Mutations in an antibody Fv designed against an ABM domain-containing protein

Target, an ABM domain-containing protein from Actinomycetota: MHAVVFQVDLKEGQEEKQVREELDQLIGFVETLPGFVRGTWVNDGRRGLSLVFFESEEAARNVAAGASMPPDSTVTLRSVDVYEVWGEAPR

Starting Fv: VH: EVQLVQSGAEVKEPGSSVKVSCKASGGTFNRYATSWVRQAPGQGLEWMGVIYPLFDKANYAQKFQGRVTITADESTTTVYMELSSLRSDDTALYYCARFGSPGGFLLEDDSKSLPWGQGTLVTVSS VL: AIRMTQSPSSLSASVGDRVTITCRASQSIRSWLNWYQQKPGKAPKVLIYGASTLQSGVPSRFSGSGSGTDFTLTISRLQPEDFATYYCQQYFSLEDSFGGGTKVEIK

Modelled complex:
């Protein structure tokens, strides 16, 4: 299992409602991708970070290779990195 | 510059299937999303579905779910749309085209080309 | 699916007129909207992408504006070659959709 880690900056002057609407569309697309397992999207009001988990390394690397943001997005994409999952703990 | 060239016109009987091809030239094939749009005579544009080859993912309009299949062949840089159980109201011009990606995933390279194919007339006669 | 309401459905105008076509989305689509021109017997071609960005080779008399739910295509000085049908199209959702079209007729 592999994770794609996204880091973004929230653009100045963006309303929270618009940021959430854009995020909802992104989540709706990502959860339909082959090999998707789960994802967690977090932010502190200025920066966002997400961990998106895939069954295979190939699926994760394809998503990372295709990731970009349009110019009018509410966020700027800072980085996309692929990690192998070495462990996880429920609770 | 990307160009999209479609297969020729077809005449089909009700109940049969049609498979229209869309060959892309230029650019990186698997990084483009390719959509299919149809236009019945005298009518507007109707979105049918899309394929994202890099993600091995196709999405279909609810209206066509179960009748349309969109596939890609990277070796020939060709996208196919197959519409089954044809009926007379499926008579239309069928276009392939490139659009932006939903949810902020921009899969095309830095090219801003948004090409359309020339259209394929499918006539379903009774 | 996101409904795109385009108005008017048709209009007639004289050469040199300013023409305005509107498109309204049933929910916010940010600026993820394209404008197309289609002449009889031809495939549509993009005029404006991303709500306001003019495609290369498109005359500067065409402009697009708006974000969220309300969008406008403007032709500042209508020319004889602008006789066509114009469509808006959103690509924000997983299922794209088009407006119903606006047929522009030259008087």
């Amino acid at each position: 299992m592999h994770a794609v880690v996204f880091q973004v900056d929230l653009k100045e002057g963006q309303e929270e409602k618009q940021v959430r609407e854009e995020l909802d569309q992104l989540i709706g697309f990502v959860e339909t991708l082959p090999g998707f397992v789960r994802g967690t999207w977090v932010n502190d009001g200025r920066r966002g970070l997400s961990l998106v988990f895939f069954e295979s390394e190939e699926a994760a690397r394809n998503v990372a290779a295709g990731a970009s943001m349009p110019p009018d997005s509410t966020v700027t994409l800072r980085s996309v990195d692929v990690y192998e999952v070495w462990g996880e703990a429920p609770r | 510059e990307v160009q999209l060239v479609q297969s020729g016109a077809e005449v089909k009987e009700p109940g049969s299937s049609v498979k229209v091809s869309c060959k892309a030239s230029g650019g990186t094939f698997n990084r483009y999303a390719t959509s299919w749009v149809r236009q019945a005579p005298g009518q507007g544009l109707e979105w049918m579905g899309v394929i994202y080859p890099l993600f091995d993912k196709a999405n279909y309009a609810q209206k066509f779910q179960g009748r349309v299949t969109i596939t890609a062949d990277e070796s020939t840089t060709t996208v196919y749309m197959e519409l089954s159980s044809l009926r007379s109201d499926d008579t239309a011009l069928y276009y392939c085209a490139r659009f932006g990606s939903p949810g902020g995933f921009l899969l095309e390279d830095d090219s801003k080309s948004l090409p359309w194919g020339q259209g394929t007339l499918v006539t379903v006669s009774s | 699916a996101i409904r795109m309401t385009q108005s008017p459905s048709s209009l007639s105008a004289s050469v040199g007129d300013r023409v305005t076509i509107t498109c309204r989305a049933s929910q916010s689509i940010r600026s993820w909207l394209n404008w197309y021109q289609q002449k009889p017997g031809k495939a549509p071609k993009v005029l404006i992408y991303g709500a306001s960005t003019l495609q290369s080779g498109v005359p500067s008399r065409f402009s697009g504006s708006g974000s969220g739910t309300d969008f406008t295509l403007t032709i500042s000085r209508l020319q004889p070659e602008d006789f066509a049908t114009y469509y808006c199209q959103q690509y924000f959702s997983l299922e794209d959709s088009f407006g119903g079209g606006t047929k522009v007729e030259i008087k």

The site comprised helical residues from K17 to T32 and N62 to G66, the loops at L33–P34 and A67–S73, and strand residue F6. Initially, heavy F55 and heavy F105 packed around target F29, while the light chain faced E22, Q25 and D72. Antibody residues are marked heavy or light, unmarked residues are the target's, and numbering is sequential along each chain. All structures and binding outcomes here were computed, not measured.

(1) Heavy D56L (CDR-H2) and heavy G104E (CDR-H3) replaced residues that grazed P34 and S68–P70, respectively. The variant was predicted to be strongly deleterious, and the starting design remained the current lead. No reliable binding mode emerged. Glutamate may have crowded the target loop, although the leucine could also have been responsible.

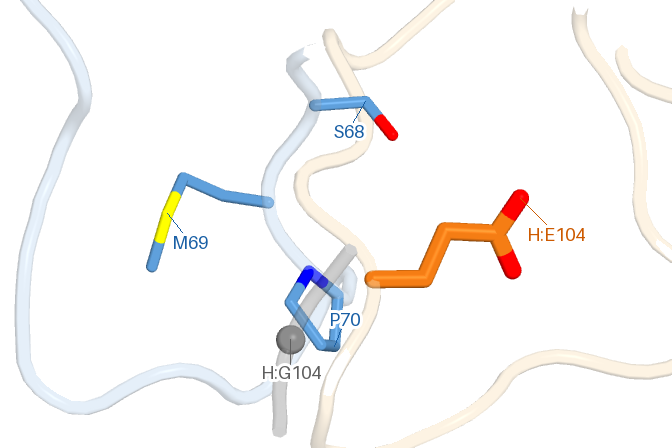
Heavy G104E near S68, M69 and P70, with the old side chain in gray, the new one in orange and target residues in blue. In every panel, a dashed line is a polar contact in that particular model; the text goes by what most predictions agree on, which may be fewer bonds.

(2) Heavy G103N altered a glycine that brushed Q25 and L26, and light R30K (CDR-L1) an arginine that bound E22 and the D72 backbone. The pair was predicted to be neutral and was not kept. Heavy N103 packed against F29, and light W32 lost its packing with E22. Lysine preserved the salt bridge and backbone hydrogen bond, consistent with its similar charge and reach.

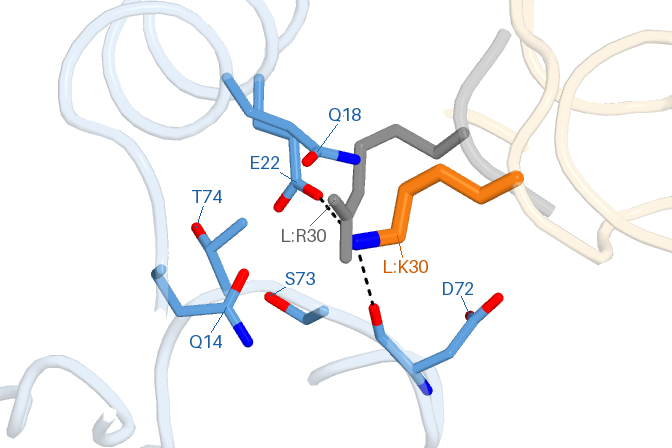
Light R30K near Q14, Q18, E22 and D72–T74.

(3) Heavy R31K (CDR-H1) and light S31E changed residues hydrogen-bonded to the A65 backbone and to D72, respectively. The variant was a poorer predicted binder and was dropped. It could not be placed reliably on the target. Lysine may have substituted poorly for arginine's guanidinium group, or the glutamate may have repelled D72.

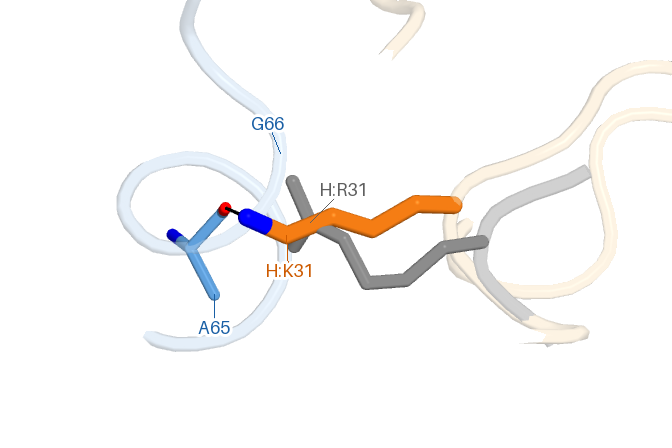
Heavy R31K beside A65 and G66.

(4) Heavy P102A removed a CDR-H3 proline that rested on F29. The mutation was predicted to be harmless but offered no gain, so the current lead stood. Alanine kept the contact, suggesting that the proline ring was dispensable.

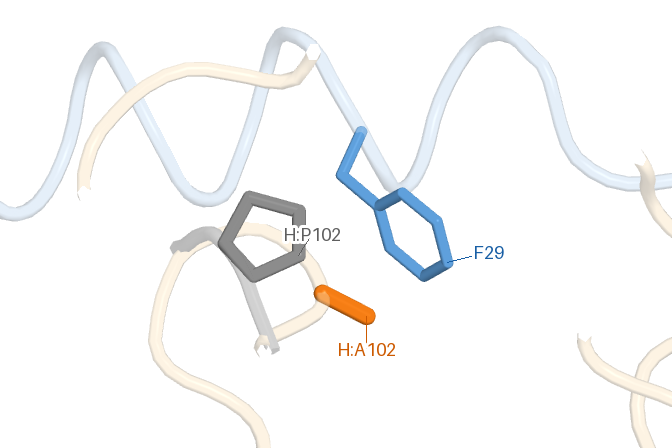
Heavy P102A beside F29.

(5) Heavy L54I and heavy P102F came next. The leucine had packed against N62 and A65, with a backbone hydrogen bond to N62, and the proline against F29. The pair was predicted to improve binding and became the current lead. Heavy I54 lost the hydrogen bond but extended its packing to G66, while heavy F102 only skimmed L26 and F29. These contacts did not clearly explain the gain.

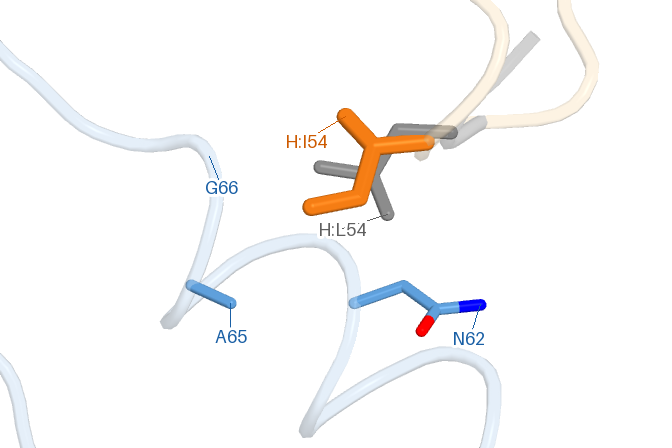
Heavy L54I near N62, A65 and G66.

(6) Heavy K57V was combined with light R30H. The lysine had lain along T32, L33 and P34, hydrogen-bonding to the T32 backbone; the arginine now bonded to Q14 and the D72 backbone. The variant was predicted to stabilize the complex, and both mutations were retained. Heavy V57 packed on T32 and P34, while light H30 packed on Q18 and E22 and hydrogen-bonded to E21 and E22. Nearby, light W32 lost a hydrogen bond to D72, but light F92 reached E21. A compact polar ring may have suited the acidic helix, and valine the largely nonpolar patch.

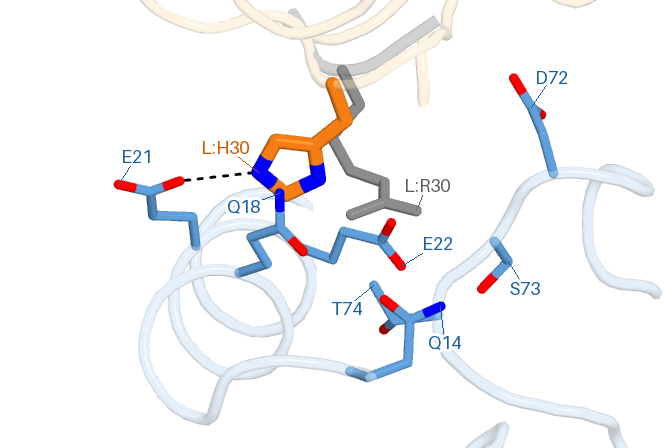
Light R30H among Q14, Q18, E21, E22 and D72–T74.

(7) Heavy F55I replaced a ring contacting F29, L33, N62, V63 and G66, and light S93Y (CDR-L3) a serine at the edge of Q25. Predicted to impair binding, the pair was set aside. Light Y93 packed on Q25, but heavy I55 missed G66, and light H30 lost its bond to E22. Isoleucine may have filled the space between the helices less completely.

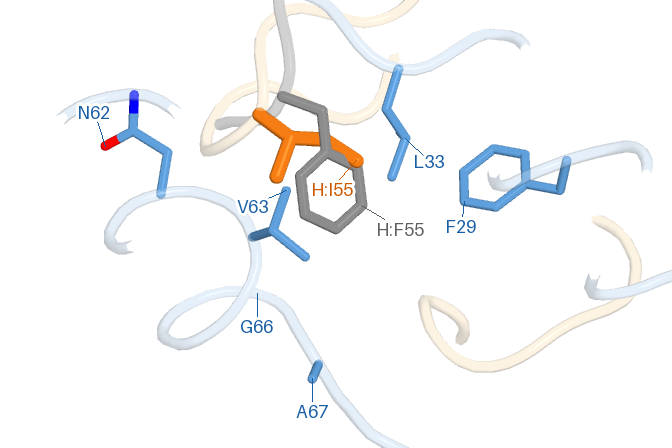
Heavy F55I among F29, L33, N62, V63, G66 and A67.

(8) Light S28R and light T53K (CDR-L2) replaced a serine that just reached E21 and a threonine with no persistent contact. The combination was predicted to be beneficial and became the current lead. Light R28 packed against E21 and formed a salt bridge with it, despite the nearby positive K17. Light K53 approached P71 and D72. Added positive charge probably complemented this acidic face.

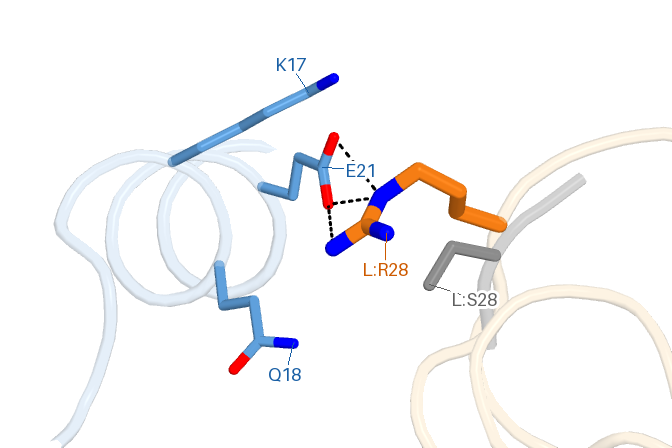
Light S28R near K17, Q18 and E21.

(9) Heavy L106G removed a side chain lightly touching G66 and S68, while light H30I replaced the histidine then packing on Q18 and bonding to E21. The variant was predicted to be harmful and was not retained. Heavy G106 made no lasting contact, and light I30 packed only on E22. Isoleucine's inability to hydrogen-bond through its side chain, or a looser CDR-H3, could account for this.

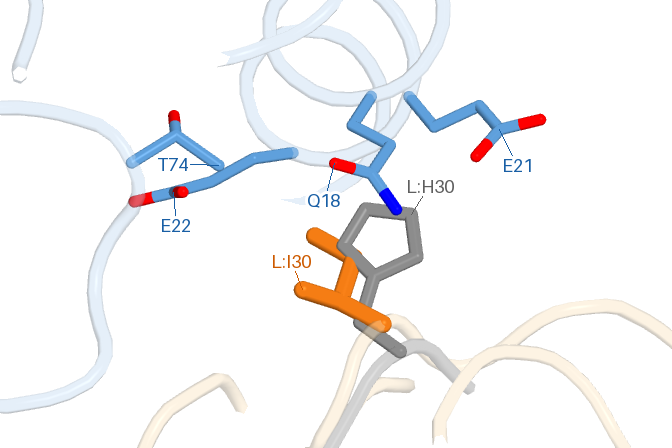
Light H30I near Q18, E21, E22 and T74.

(10) Heavy I54V shortened the residue covering A65 and G66, and light R28H replaced the salt-bridge partner of E21. The result was a much poorer predicted binder, leaving the current lead unchanged. Heavy V54 touched only G66, and light H28 only Q18. Both positions probably needed more reach, and histidine also carries little charge.

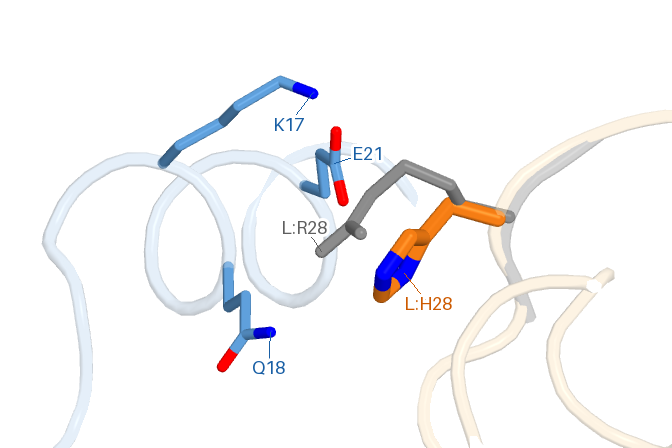
Light R28H near K17, Q18 and E21.

(11) Heavy R31I altered the arginine bonded to the A65 backbone, and light S93K the serine bordering Q25. They were predicted to destabilize the complex markedly and were discarded. Heavy I31 had no stable contact. Light K93 packed on Q25, but light R28 lost its packing with E21. Together with variants 3 and 7, this suggested a preference for both original residues, although neither was tested alone.

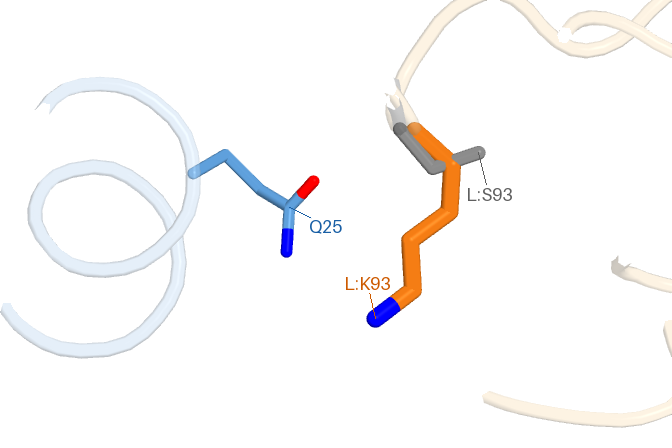
Light S93K beside Q25.

(12) Heavy L106I changed the leucine skimming G66 and S68, and light H30S the histidine contacting Q18 and E21. The pair was predicted to be deleterious and was not kept. Heavy I106 made a backbone hydrogen bond to S68, while light S30 packed against and bonded to Q18 and E22. Losing the E21 bond, as in variant 9, may have outweighed these additions.

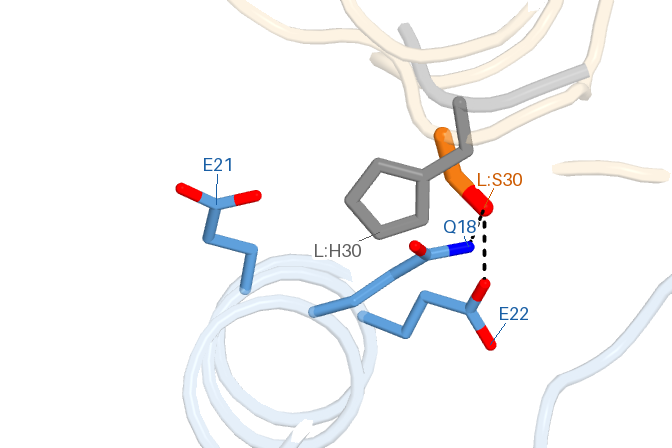
Light H30S near Q18, E21 and E22.

(13) Light W32Y replaced a tryptophan that packed on E22, P70, D72 and S73 and bonded to the D72 backbone. This single mutation was predicted to be helpful and gave the new current lead. Light Y32 kept P70 and hydrogen-bonded to E22 and the S73 backbone. Light Y91 lost a bond to D72, but heavy F102 gained M69 and P70, and heavy V57 gained F29. The smaller, hydroxyl-bearing ring apparently linked helix and loop while letting its neighbors settle closer.

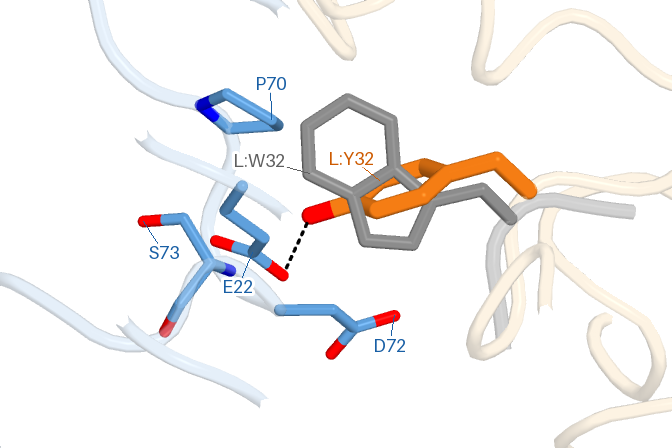
Light W32Y among E22, P70, D72 and S73.

(14) Heavy V57L enlarged the valine contacting F29 and T32–P34, and light F92L removed a ring lying across E21, E22 and Q25. The variant was predicted to impair binding severely and was dropped. Heavy L57 lost L33, light L92 retained only Q25, and light H30 no longer bonded to E22. Leucine probably covered too little of the helix at light 92, though the heavy mutation may have contributed.

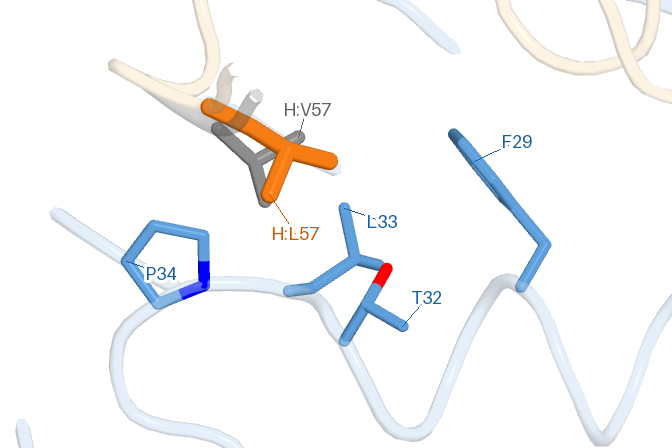
Heavy V57L near F29, T32, L33 and P34.

(15) Light K53H replaced a lysine by then salt-bridged to D72, and light F92S the ring spanning E21, E22 and Q25. These mutations were predicted to be very harmful, and the current lead was kept. Light H53 only grazed D72, light S92 merely hydrogen-bonded to Q25, and heavy-chain packing shifted around F29. Both the lost charge pair and, as in variant 14, the missing ring were plausible causes.

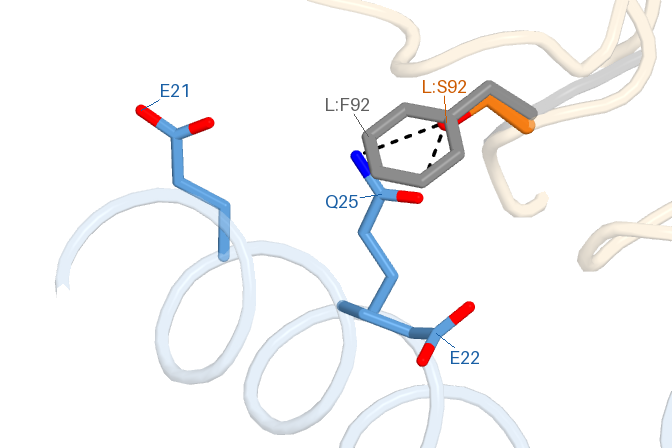
Light F92S near E21, E22 and Q25.

(16) Heavy G103E added a side chain where glycine lightly touched Q25, L26 and F29. It was predicted to destabilize the complex and was not adopted. Heavy E103 packed on F29, but heavy F102 lost M69. Since asparagine had seemed tolerated in variant 2, the likely cost was extra length or charge against a largely hydrophobic surface.

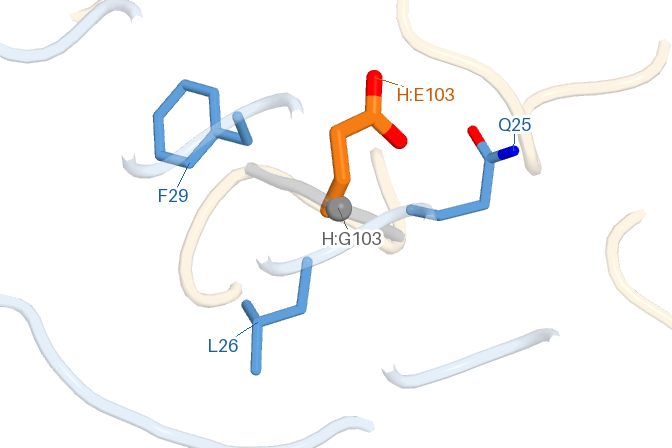
Heavy G103E near Q25, L26 and F29.

Variant 13 was the best design overall, a far better predicted binder than the starting Fv, with a confidently modelled interface. It carried heavy L54I, K57V and P102F and light S28R, R30H, W32Y and T53K.

Final Fv: VH: EVQLVQSGAEVKEPGSSVKVSCKASGGTFNRYATSWVRQAPGQGLEWMGVIYPIFDVANYAQKFQGRVTITADESTTTVYMELSSLRSDDTALYYCARFGSFGGFLLEDDSKSLPWGQGTLVTVSS VL: AIRMTQSPSSLSASVGDRVTITCRASQRIHSYLNWYQQKPGKAPKVLIYGASKLQSGVPSRFSGSGSGTDFTLTISRLQPEDFATYYCQQYFSLEDSFGGGTKVEIK

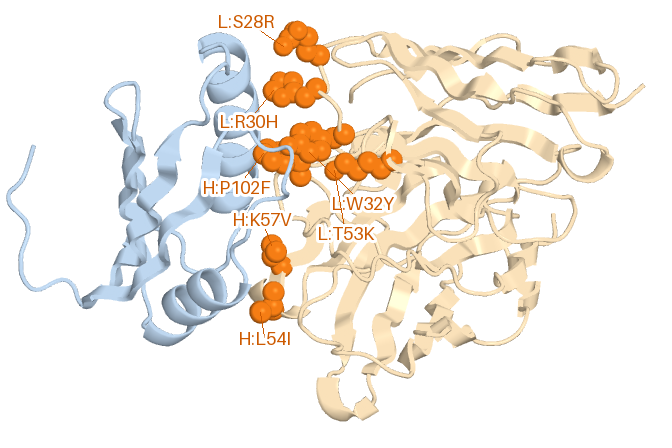
The final complex, with the target in pale blue, the binder in pale orange and side chains that differ from the start as orange spheres.

The predictions favored hydrophobic packing from the heavy chain: aromatic rings at heavy 52, 55 and 105 around F29, phenylalanine at heavy 102 between L26 and M69–P70, isoleucine at heavy 54 over A65–G66, and valine at heavy 57 against T32–P34. Arginine at heavy 31 anchored the A65 backbone. On the acidic face, they favored long cations at light 28 and 53 for E21 and D72, hydrogen-bonding rings at light 30 (histidine) and 32 (tyrosine) around E22, and phenylalanine at light 92 along E21, E22 and Q25. They disfavored glutamate at heavy 103. Variants with glutamate at heavy 104 or light 31, no ring at heavy 55 or light 92, histidine in place of either light-chain cation, or a bulky residue at light 93 also fared worse, although each of those mutations was tested only alongside another.